# Designing a minibinder against ribosomal protein mL53

The target is mL53, a protein of the large subunit of the mitochondrial ribosome, here from a winged insect (Pterygota). Its binding site combines a helix face, neighboring strands and nearby loops.

Target sequence: MSIPYSGTLRRSGGVVSAIGKQLRGVNLKAAKRITVKFDPFGDNVTHTRNFLHYISSPKIALTNPNCALKTEIVCDRSEPTVDVLLAPSVTEASKINKVTLKTGNLTCLEILQQINKHISSLAPVEQPAATIQTKTEKKKIKKK

Starting sequence of the 63-residue minibinder: SEMERLFYRVLRALRRGDPRFERYFNEFLEFAREYGPENFSEEDHRMLQMAIDMHVEWFRRRQ

Computed backbone of the complex, before any changes:
């Protein structure tokens, strides 16, 4: 019987530090929905579960509050997957609407690296003007 | 049932912030594994889904 773990690794601090570095780089603005699917009784799901816990943190959620995070539990021994449905604007630019990671053979660090490589890298530049709605916009509405 | 009793122990631990939450959660999962998913009722599957969601929430609260 293995002892389930709360995300703290007993190995050298190198892996924990590398995970932290990847987490600081995560930006979900290119993602519309992330679905983490796994069989909790299957083999090789520990890293997928750890990823789920990391990606659910409030700090990462704030990078895109509109990104839905879904957990799909199955009992059919299927391999775990992480599916990322991309935002429509990103799909138009990249010609890809979905990224699927087969996570059964990936460590948590590797899953985060793939997220940064394929999702965070596609995040649009934040526009300060989108957070500034000027009085000029209100004047336009009044004139019409 | 034993699964229900273990499930509600996990739920109470979440609500109270009991540091033993992870142990109780893992005991619930181990019982469910031994009971066998092929024997799950719809309620058993719902408890499993909810328990996993509670574990995510526990981690979210702790960082």
């Amino acid at each position: 019987m293995s002892i389930p773990y709360s995300g703290t690794l007993r190995r050298s601090g190198g892996v924990v530090s590398a995970i932290g570095k990847q987490l600081r780089g995560v930006n979900l603005k290119a993602a519309k929905r992330i679905t983490v699917k796994f069989d909790p009784f299957g083999d090789n799901v520990t890293h997928t579960r750890n990823f789920l816990h990391y990606i659910s943190s409030p700090k990462i959620a704030l990078t895109n509050p509109n990104c839905a995070l879904k957990t799909e539990i199955v009992c059919d021994r299927s391999e775990p997957t992480v599916d990322v449905l991309l935002a429509p604007s990103v799909t138009e630019a990249s010609k890809i609407n979905k990224v699927t990671l087969k996570t059964g053979n990936l460590t948590c660090l590797e899953i985060l690296q793939q997220i940064n490589k394929h999702i965070s890298s596609l995040a649009p530049v934040e526009q300060p003007a989108a957070t500034i709605q000027t009085k000029t916009e209100k004047k336009k509405i009044k004139k019409k | 049932s034993e699964m229900e009793r273990l499930f509600y122990r996990v739920l109470r631990a979440l609500r109270r912030g009991d540091p033993r939450f992870e142990r109780y959660f893992n005991e619930f999962l181990e019982f469910a594994r031994e009971y066998g998913p092929e024997n799950f009722s719809e309620e058993d599957h719902r408890m499993l889904q909810m328990a996993i969601d509670m574990h995510v929430e526990w981690f979210r609260r702790r960082q």

The target offers R49, L52 and H53 on the helix, T71 and I73 on a strand, and P40, F41 and C75 in loops. The binder meets them with its second and third helices and the loop between. All structures and binding effects described here come from computation, and none has been measured. Each step starts from the working design, meaning the best design so far.

## Step 1: R33K and F59L

Should R33K and F59L go into the affinity-maturation round? No; together they are predicted to undermine binding severely, so the starting design stays.

On helix 2, binder R33 lies against target F41 and hydrogen-bonds to its backbone. Lysine keeps the packing but loses the bond. On helix 3, leucine still meets target H53, though without an aromatic ring, and binder R60 gains contact with target S56. Either the lost bond or the lost ring could be responsible.

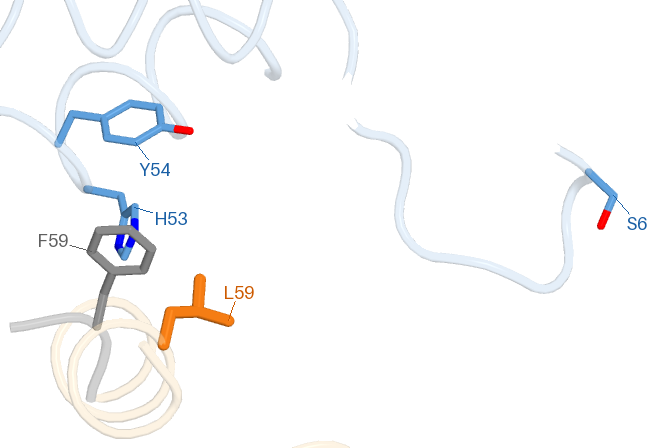
F59L is shown near target S6, H53 and Y54, with the old side chain gray, the new one orange and target residues blue. These views use one predicted model apiece and draw its polar contacts as dashes; the text counts only contacts that most of the models share.

## Step 2: F40M

How does the F40M variant fare against the target compared with the working design? It is predicted to fare much worse and is set aside.

Binder F40 sits in the loop before helix 3 and rests against target C75. With methionine, no reliable binding arrangement emerges. A flat, rigid ring may support this loop in a way that a flexible chain cannot.

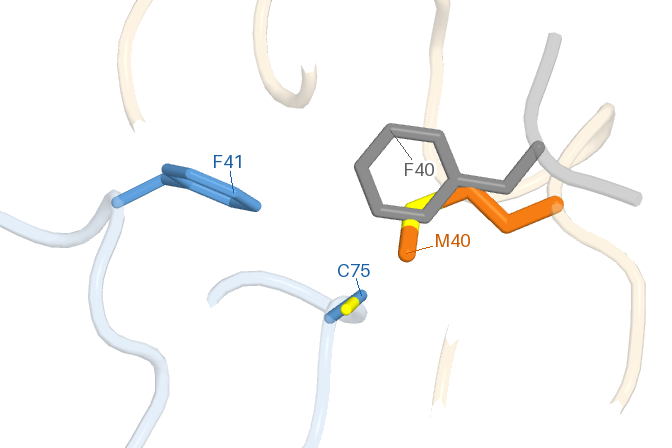
F40M is shown with target F41 and C75.

## Step 3: I52T

Assume I52T is introduced. Is binding predicted to drop? Yes, steeply, so isoleucine stays.

Both side chains reach target I73 from helix 3, but threonine is smaller and brings a hydroxyl to a hydrophobic contact. Elsewhere, binder H55 loses its hydrogen bond to target R49, while binder H45 gains packing against target C75. Position 52 probably needs more nonpolar surface than threonine supplies.

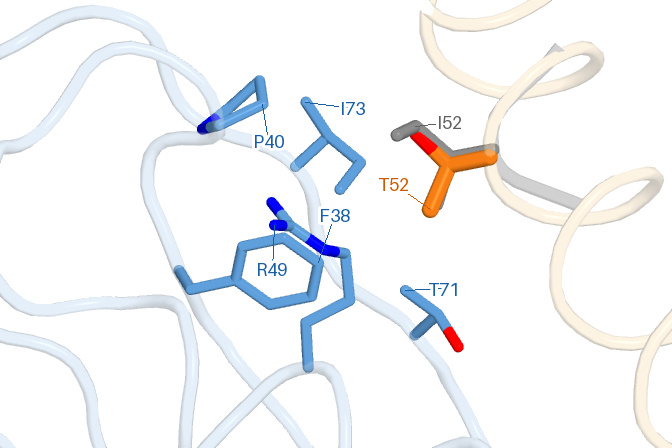
I52T is shown among target F38, P40, R49, T71 and I73.

## Step 4: V56R

Which direction does binding move with V56R? Sharply downward in the prediction, and the change is dropped.

Binder V56, on helix 3, touches target L52. Arginine keeps that contact, reaches target H53 and S56, and hydrogen-bonds to target T71, but the bond between binder H55 and target R49 disappears. Fitting a long, charged side chain into this spot may cost more than the added contacts repay.

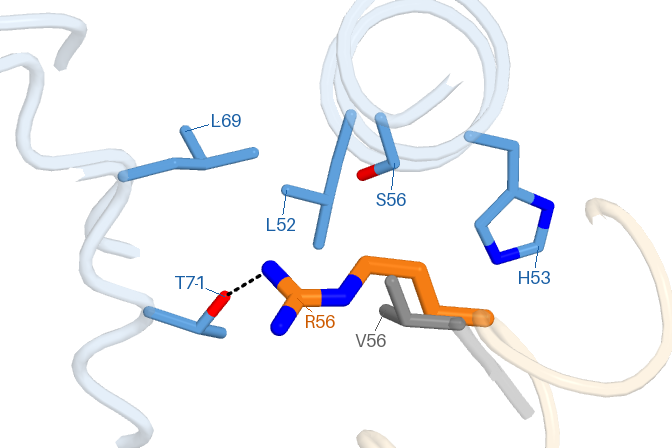
V56R is shown with target L52, H53, S56 and T71.

## Step 5: L29V and L48V

How should the variant with L29V and L48V rank against the working design? Far below it in predicted binding, so both leucines stay.

Binder L29, on helix 2, only grazes target F41 and R49, whereas L48, on helix 3, nestles against target P40, F41 and I73. The variant cannot be placed on the target with confidence. Valine is shorter and less suited to helices, which could matter at either position.

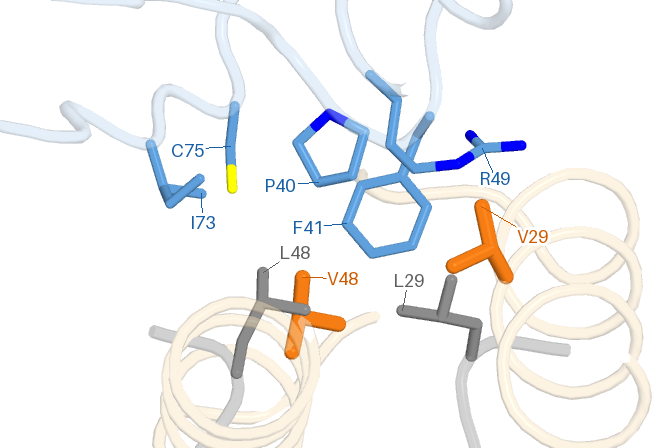
L29V and L48V are shown with target P40, F41, R49 and I73.

## Step 6: E34R

If the binder carried E34R, would its binding get stronger? Yes, it is predicted to strengthen, and E34R enters the working design.

Neither glutamate nor arginine at this helix 2 position makes a lasting contact with the target, so the contacts do not explain the gain. Reversing the charge might improve the binder's internal or long-range electrostatics.

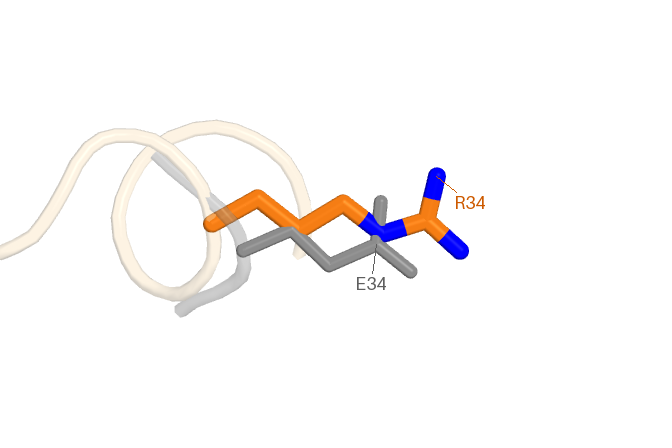
E34R is shown with no target residue close enough to be drawn.

## Step 7: H45F and H55E

Should H45F and H55E go into the affinity-maturation round? They are optional; predicted binding is about the same, and the working design stays as it is.

Both sit on helix 3. Binder H45 hydrogen-bonds to the backbone of target I73, while phenylalanine instead leans on target I73 and C75. At binder position 55, glutamate turns a hydrogen bond with target R49 into a salt bridge, and adds a hydrogen bond to the existing packing against target H53.

Binder I52 also gains contact with target F38, and binder Q63 bonds to the backbone of target H53, but binder F40 leaves target C75. Gains and losses may cancel.

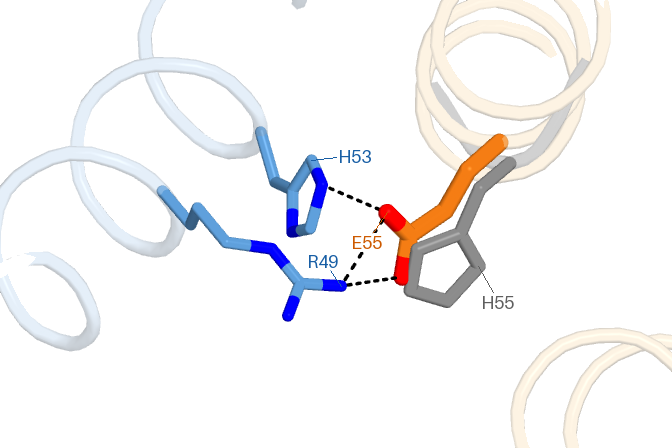
H55E is shown with target R49 and H53.

## Step 8: L48V and I52L

How does the variant with L48V and I52L fare compared with the working design? Its computed binding is much worse, and neither change is kept.

Binder L48 and I52 lie a helical turn apart and share target I73, with L48 also covering target P40 and F41. The variant has no dependable docked position. Both replacements remain hydrophobic, which suggests that this patch is sensitive to shape.

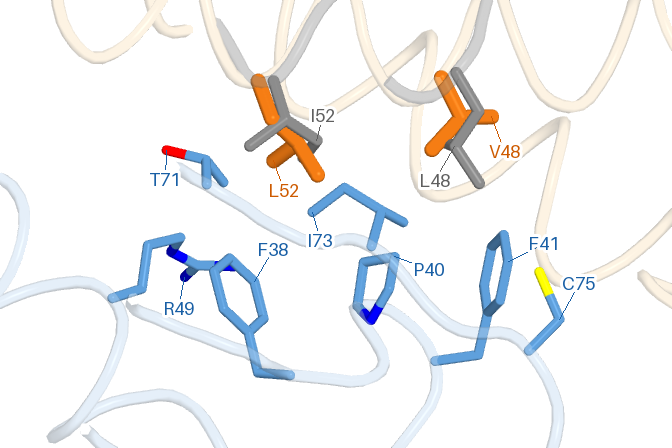
L48V and I52L are shown with target F38, P40, F41 and I73.

## Step 9: L48I and D53S

Assume L48I and D53S are introduced. Is binding predicted to drop? Yes, by a wide margin, so the pair is discarded.

Isoleucine at binder position 48 retains target F41 but loses P40 and I73. Binder D53, also on helix 3, merely brushes target T71, and serine has no stable partner. Binder V56 gains target H53, while binder Q63 loses target S57. Reduced packing at position 48 is a plausible cause, though D53S may contribute.

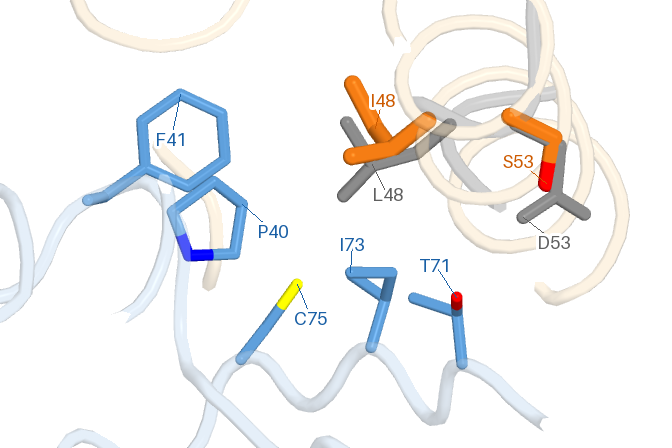
L48I and D53S are shown with target P40, F41, T71 and I73.

## Step 10: L29V and Q63F

Which direction does binding move with L29V and Q63F? It is predicted to move far downward, leaving the working design unchanged.

In that design, binder L29 rests on target F41, and the terminal Q63 lies against target S57 and P58. The variant's placement is too uncertain to read new contacts. Valine may fall short of target F41, or phenylalanine may suit the binder's tail poorly.

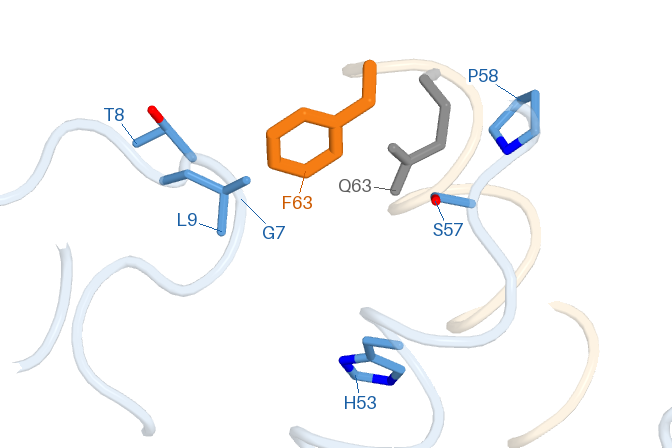
Q63F is shown with target residues including H53, S57 and P58.

## Step 11: R33A

How should the R33A variant rank against the working design? Far below it in modelled binding, so arginine stays.

Alanine still touches target F41, but its methyl group cannot replace arginine's hydrogen bond to that residue's backbone. A new bond between binder H55 and target H53 apparently does not compensate. This single change suggests that position 33 benefits from a long, positively charged side chain.

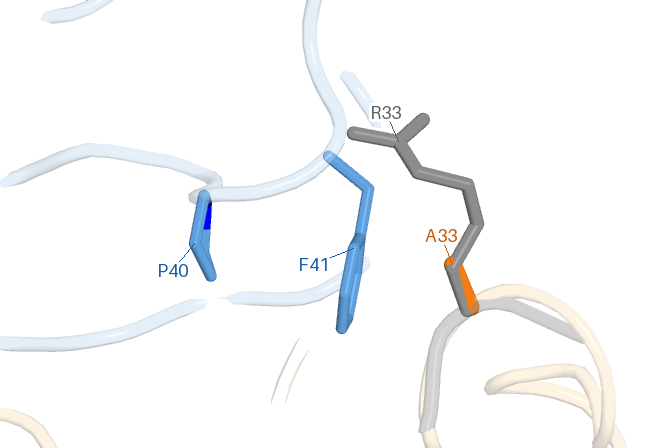
R33A is shown with target P40 and F41.

## Step 12: H45N and Q49N

If the binder carried H45N and Q49N, would its binding get stronger? No, it is expected to weaken greatly, and both are left out.

From helix 3, binder H45 hydrogen-bonds to the backbone of target I73, and binder Q49 bonds to the backbones of target T71 and I73 while lying against I73. No trustworthy complex emerges for the variant. Asparagine is also polar, but it may lack the reach or geometry to meet this strand from one or both positions.

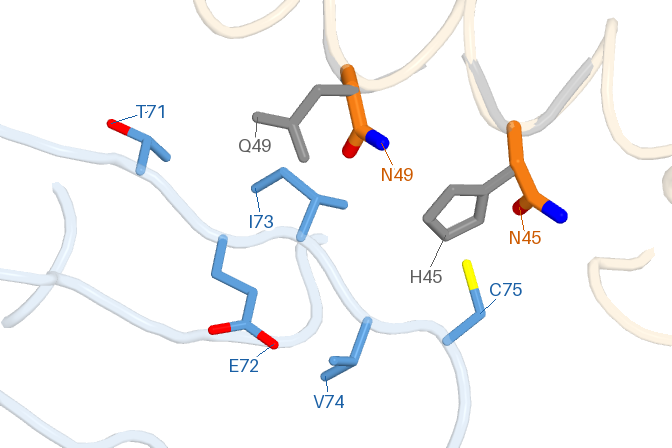
H45N and Q49N, overlaid on the earlier design's pose, are shown beside target T71 through C75.

## Step 13: I52L

Should I52L go into the affinity-maturation round? No; it is predicted to undermine binding badly and is not adopted.

Binder I52 presses against target I73, whereas the leucine variant has no well-defined placement. The two residues are isomers, so the difference probably lies in where they branch. This change alone could account for the loss in step 8, which therefore says little about L48V.

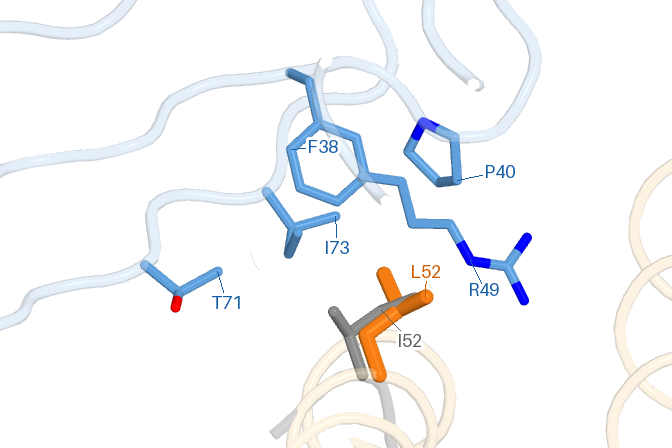
I52L is shown among target F38, P40, R49, T71 and I73.

## Step 14: R33V

How does the R33V variant fare compared with the working design? Much worse, by prediction, so it is set aside.

Binder R33 supplies packing and a backbone hydrogen bond at target F41, and with valine the binding arrangement becomes uncertain. As with alanine, a short nonpolar side chain seems a poor partner for this target loop.

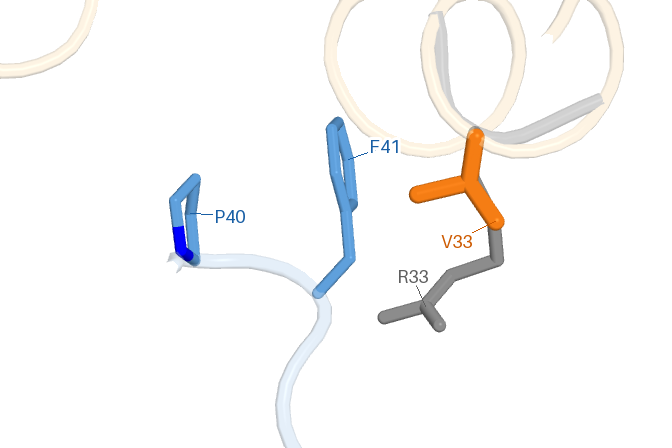
R33V, overlaid on the earlier design's pose, is shown with target P40 and F41.

## Step 15: R33M and I52M

Assume R33M and I52M are introduced. Is binding predicted to drop? Yes, heavily, and neither is carried forward.

The original residues engage target F41 and I73, respectively, but the variant's contacts cannot be assigned reliably. Methionine offers length without charge at position 33, and a flexible chain in place of a compact, branched one at position 52. Either could be costly.

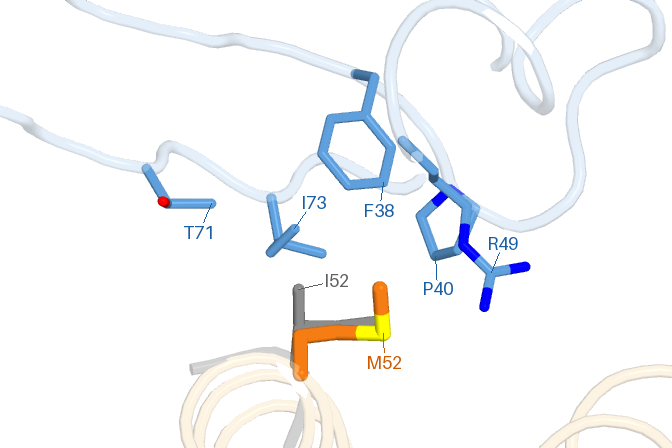
I52M is shown among target F38, P40, R49, T71 and I73.

## Step 16: Q49N and F59L

Which direction does binding move with Q49N and F59L? Computed binding falls a long way, so the working design stands.

Binder Q49 bonds to the target backbone at T71 and I73, and binder F59 lies against target H53. The variant finds no convincing position on the target. Each change also appears in an earlier unfavorable pair, which casts suspicion on both shorter side chains without isolating either.

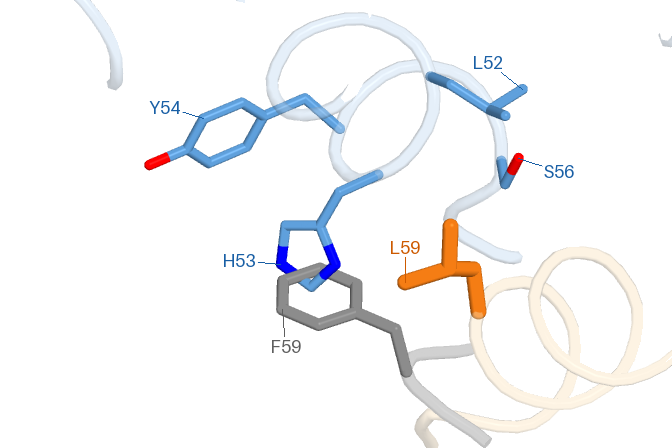
F59L is shown with target L52, H53, Y54 and S56.

## Step 17: I52F and H55E

How should the variant with I52F and H55E rank against the working design? Above it in predicted binding, and both changes join E34R in the working design.

Where binder I52 touches only target I73, phenylalanine spans target F38, P40, R49 and I73. Binder E55 again replaces histidine's hydrogen bond to target R49 with a salt bridge and adds a hydrogen bond to target H53. Binder Q63 gains a bond to the backbone of target H53, binder L48 loses target P40, and the hydrogen bond from binder R33 shifts from the backbone of target F41 to that of P40.

The ring plausibly fills a largely hydrophobic hollow while glutamate complements the adjacent positive charge. Neither change is tested alone, so the credit belongs to the pair.

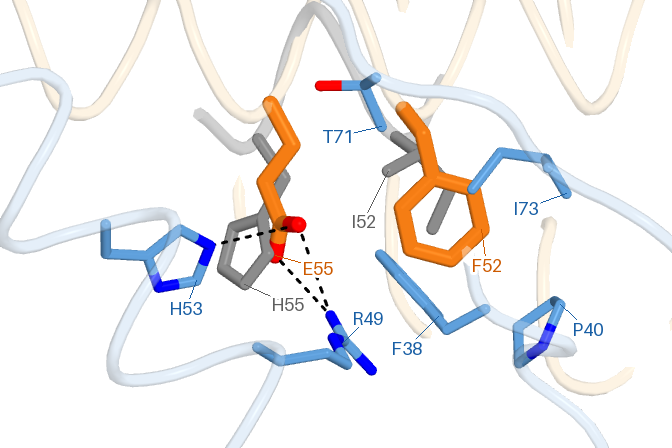
I52F and H55E are shown with target F38, P40, R49, H53 and I73.

## Step 18: R33K and F40Y

If the binder carried R33K and F40Y, would its binding get stronger? No, it is predicted to stay about the same, and the pair is not taken up.

Lysine keeps contact with target F41 but loses the bond to the backbone of target P40. Binder F40 touches target F41 and C75, and tyrosine keeps only C75. The hydrogen bond from position 33 thus appears dispensable in this design, at least while a long, positive side chain remains.

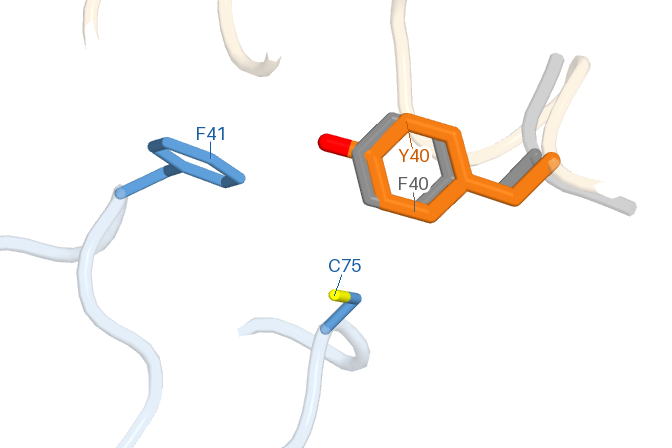
F40Y is shown with target F41 and C75.

## Step 19: F40Y

Should F40Y alone go into the affinity-maturation round? It is optional; predicted binding is essentially unaffected, and the working design keeps phenylalanine.

Tyrosine again holds target C75 and gives up target F41. Set beside F40M, this suggests that the binder loop needs an aromatic ring and tolerates an added hydroxyl. It also implies that R33K is roughly neutral in step 18.

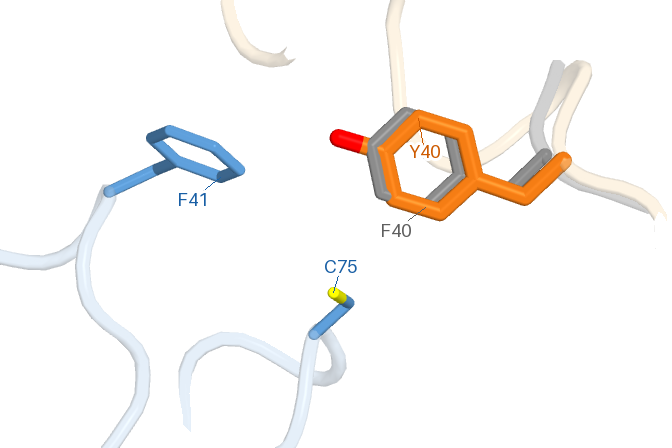
F40Y is shown beside target F41 and C75.

## The design with E34R, I52F and H55E

The best design overall carries E34R, I52F and H55E. It is predicted to bind far better than the starting design, and its interface is modelled with confidence.

Final sequence: SEMERLFYRVLRALRRGDPRFERYFNEFLEFARRYGPENFSEEDHRMLQMAFDMEVEWFRRRQ

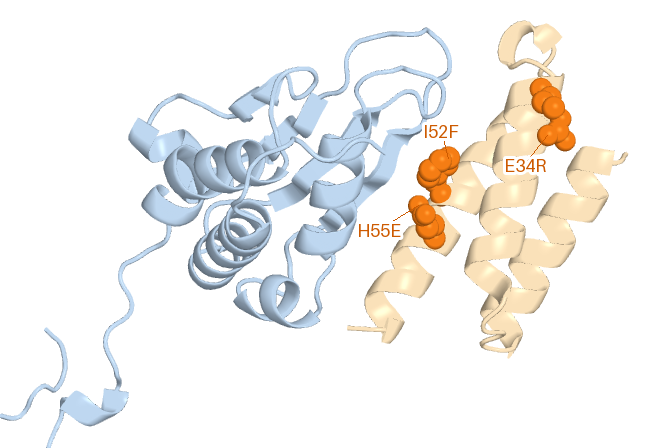
The whole final complex is shown with the target pale blue, the binder pale orange and the side chains of E34R, I52F and H55E as orange spheres.

## What mL53 wants from a binder

The predictions favor a closely fitted hydrophobic center, with binder L48 and F52 together covering target F38, P40, F41 and I73. Binder F52 is favored in combination with E55, whose negative charge meets target R49 and H53. Around target F41 and C75, the preference is for an aromatic ring at binder position 40 and a long, positive side chain at 33. Arginine is also favored over glutamate at binder position 34, despite having no steady target contact.

Binder H45 and Q49 supply hydrogen bonds to the target strand's backbone, while binder V56 and F59 cover target L52 and H53, and binder L29 touches target F41. These are worth retaining, although the evidence for positions 29, 45, 48, 49 and 59 comes only from paired changes.

The predictions argue against alanine or valine at binder position 33, methionine at 40, threonine or leucine at 52, and arginine at 56. On this surface, neither a chemically similar replacement nor a side chain with more contacts is reliably safe, and shape appears to matter alongside chemistry.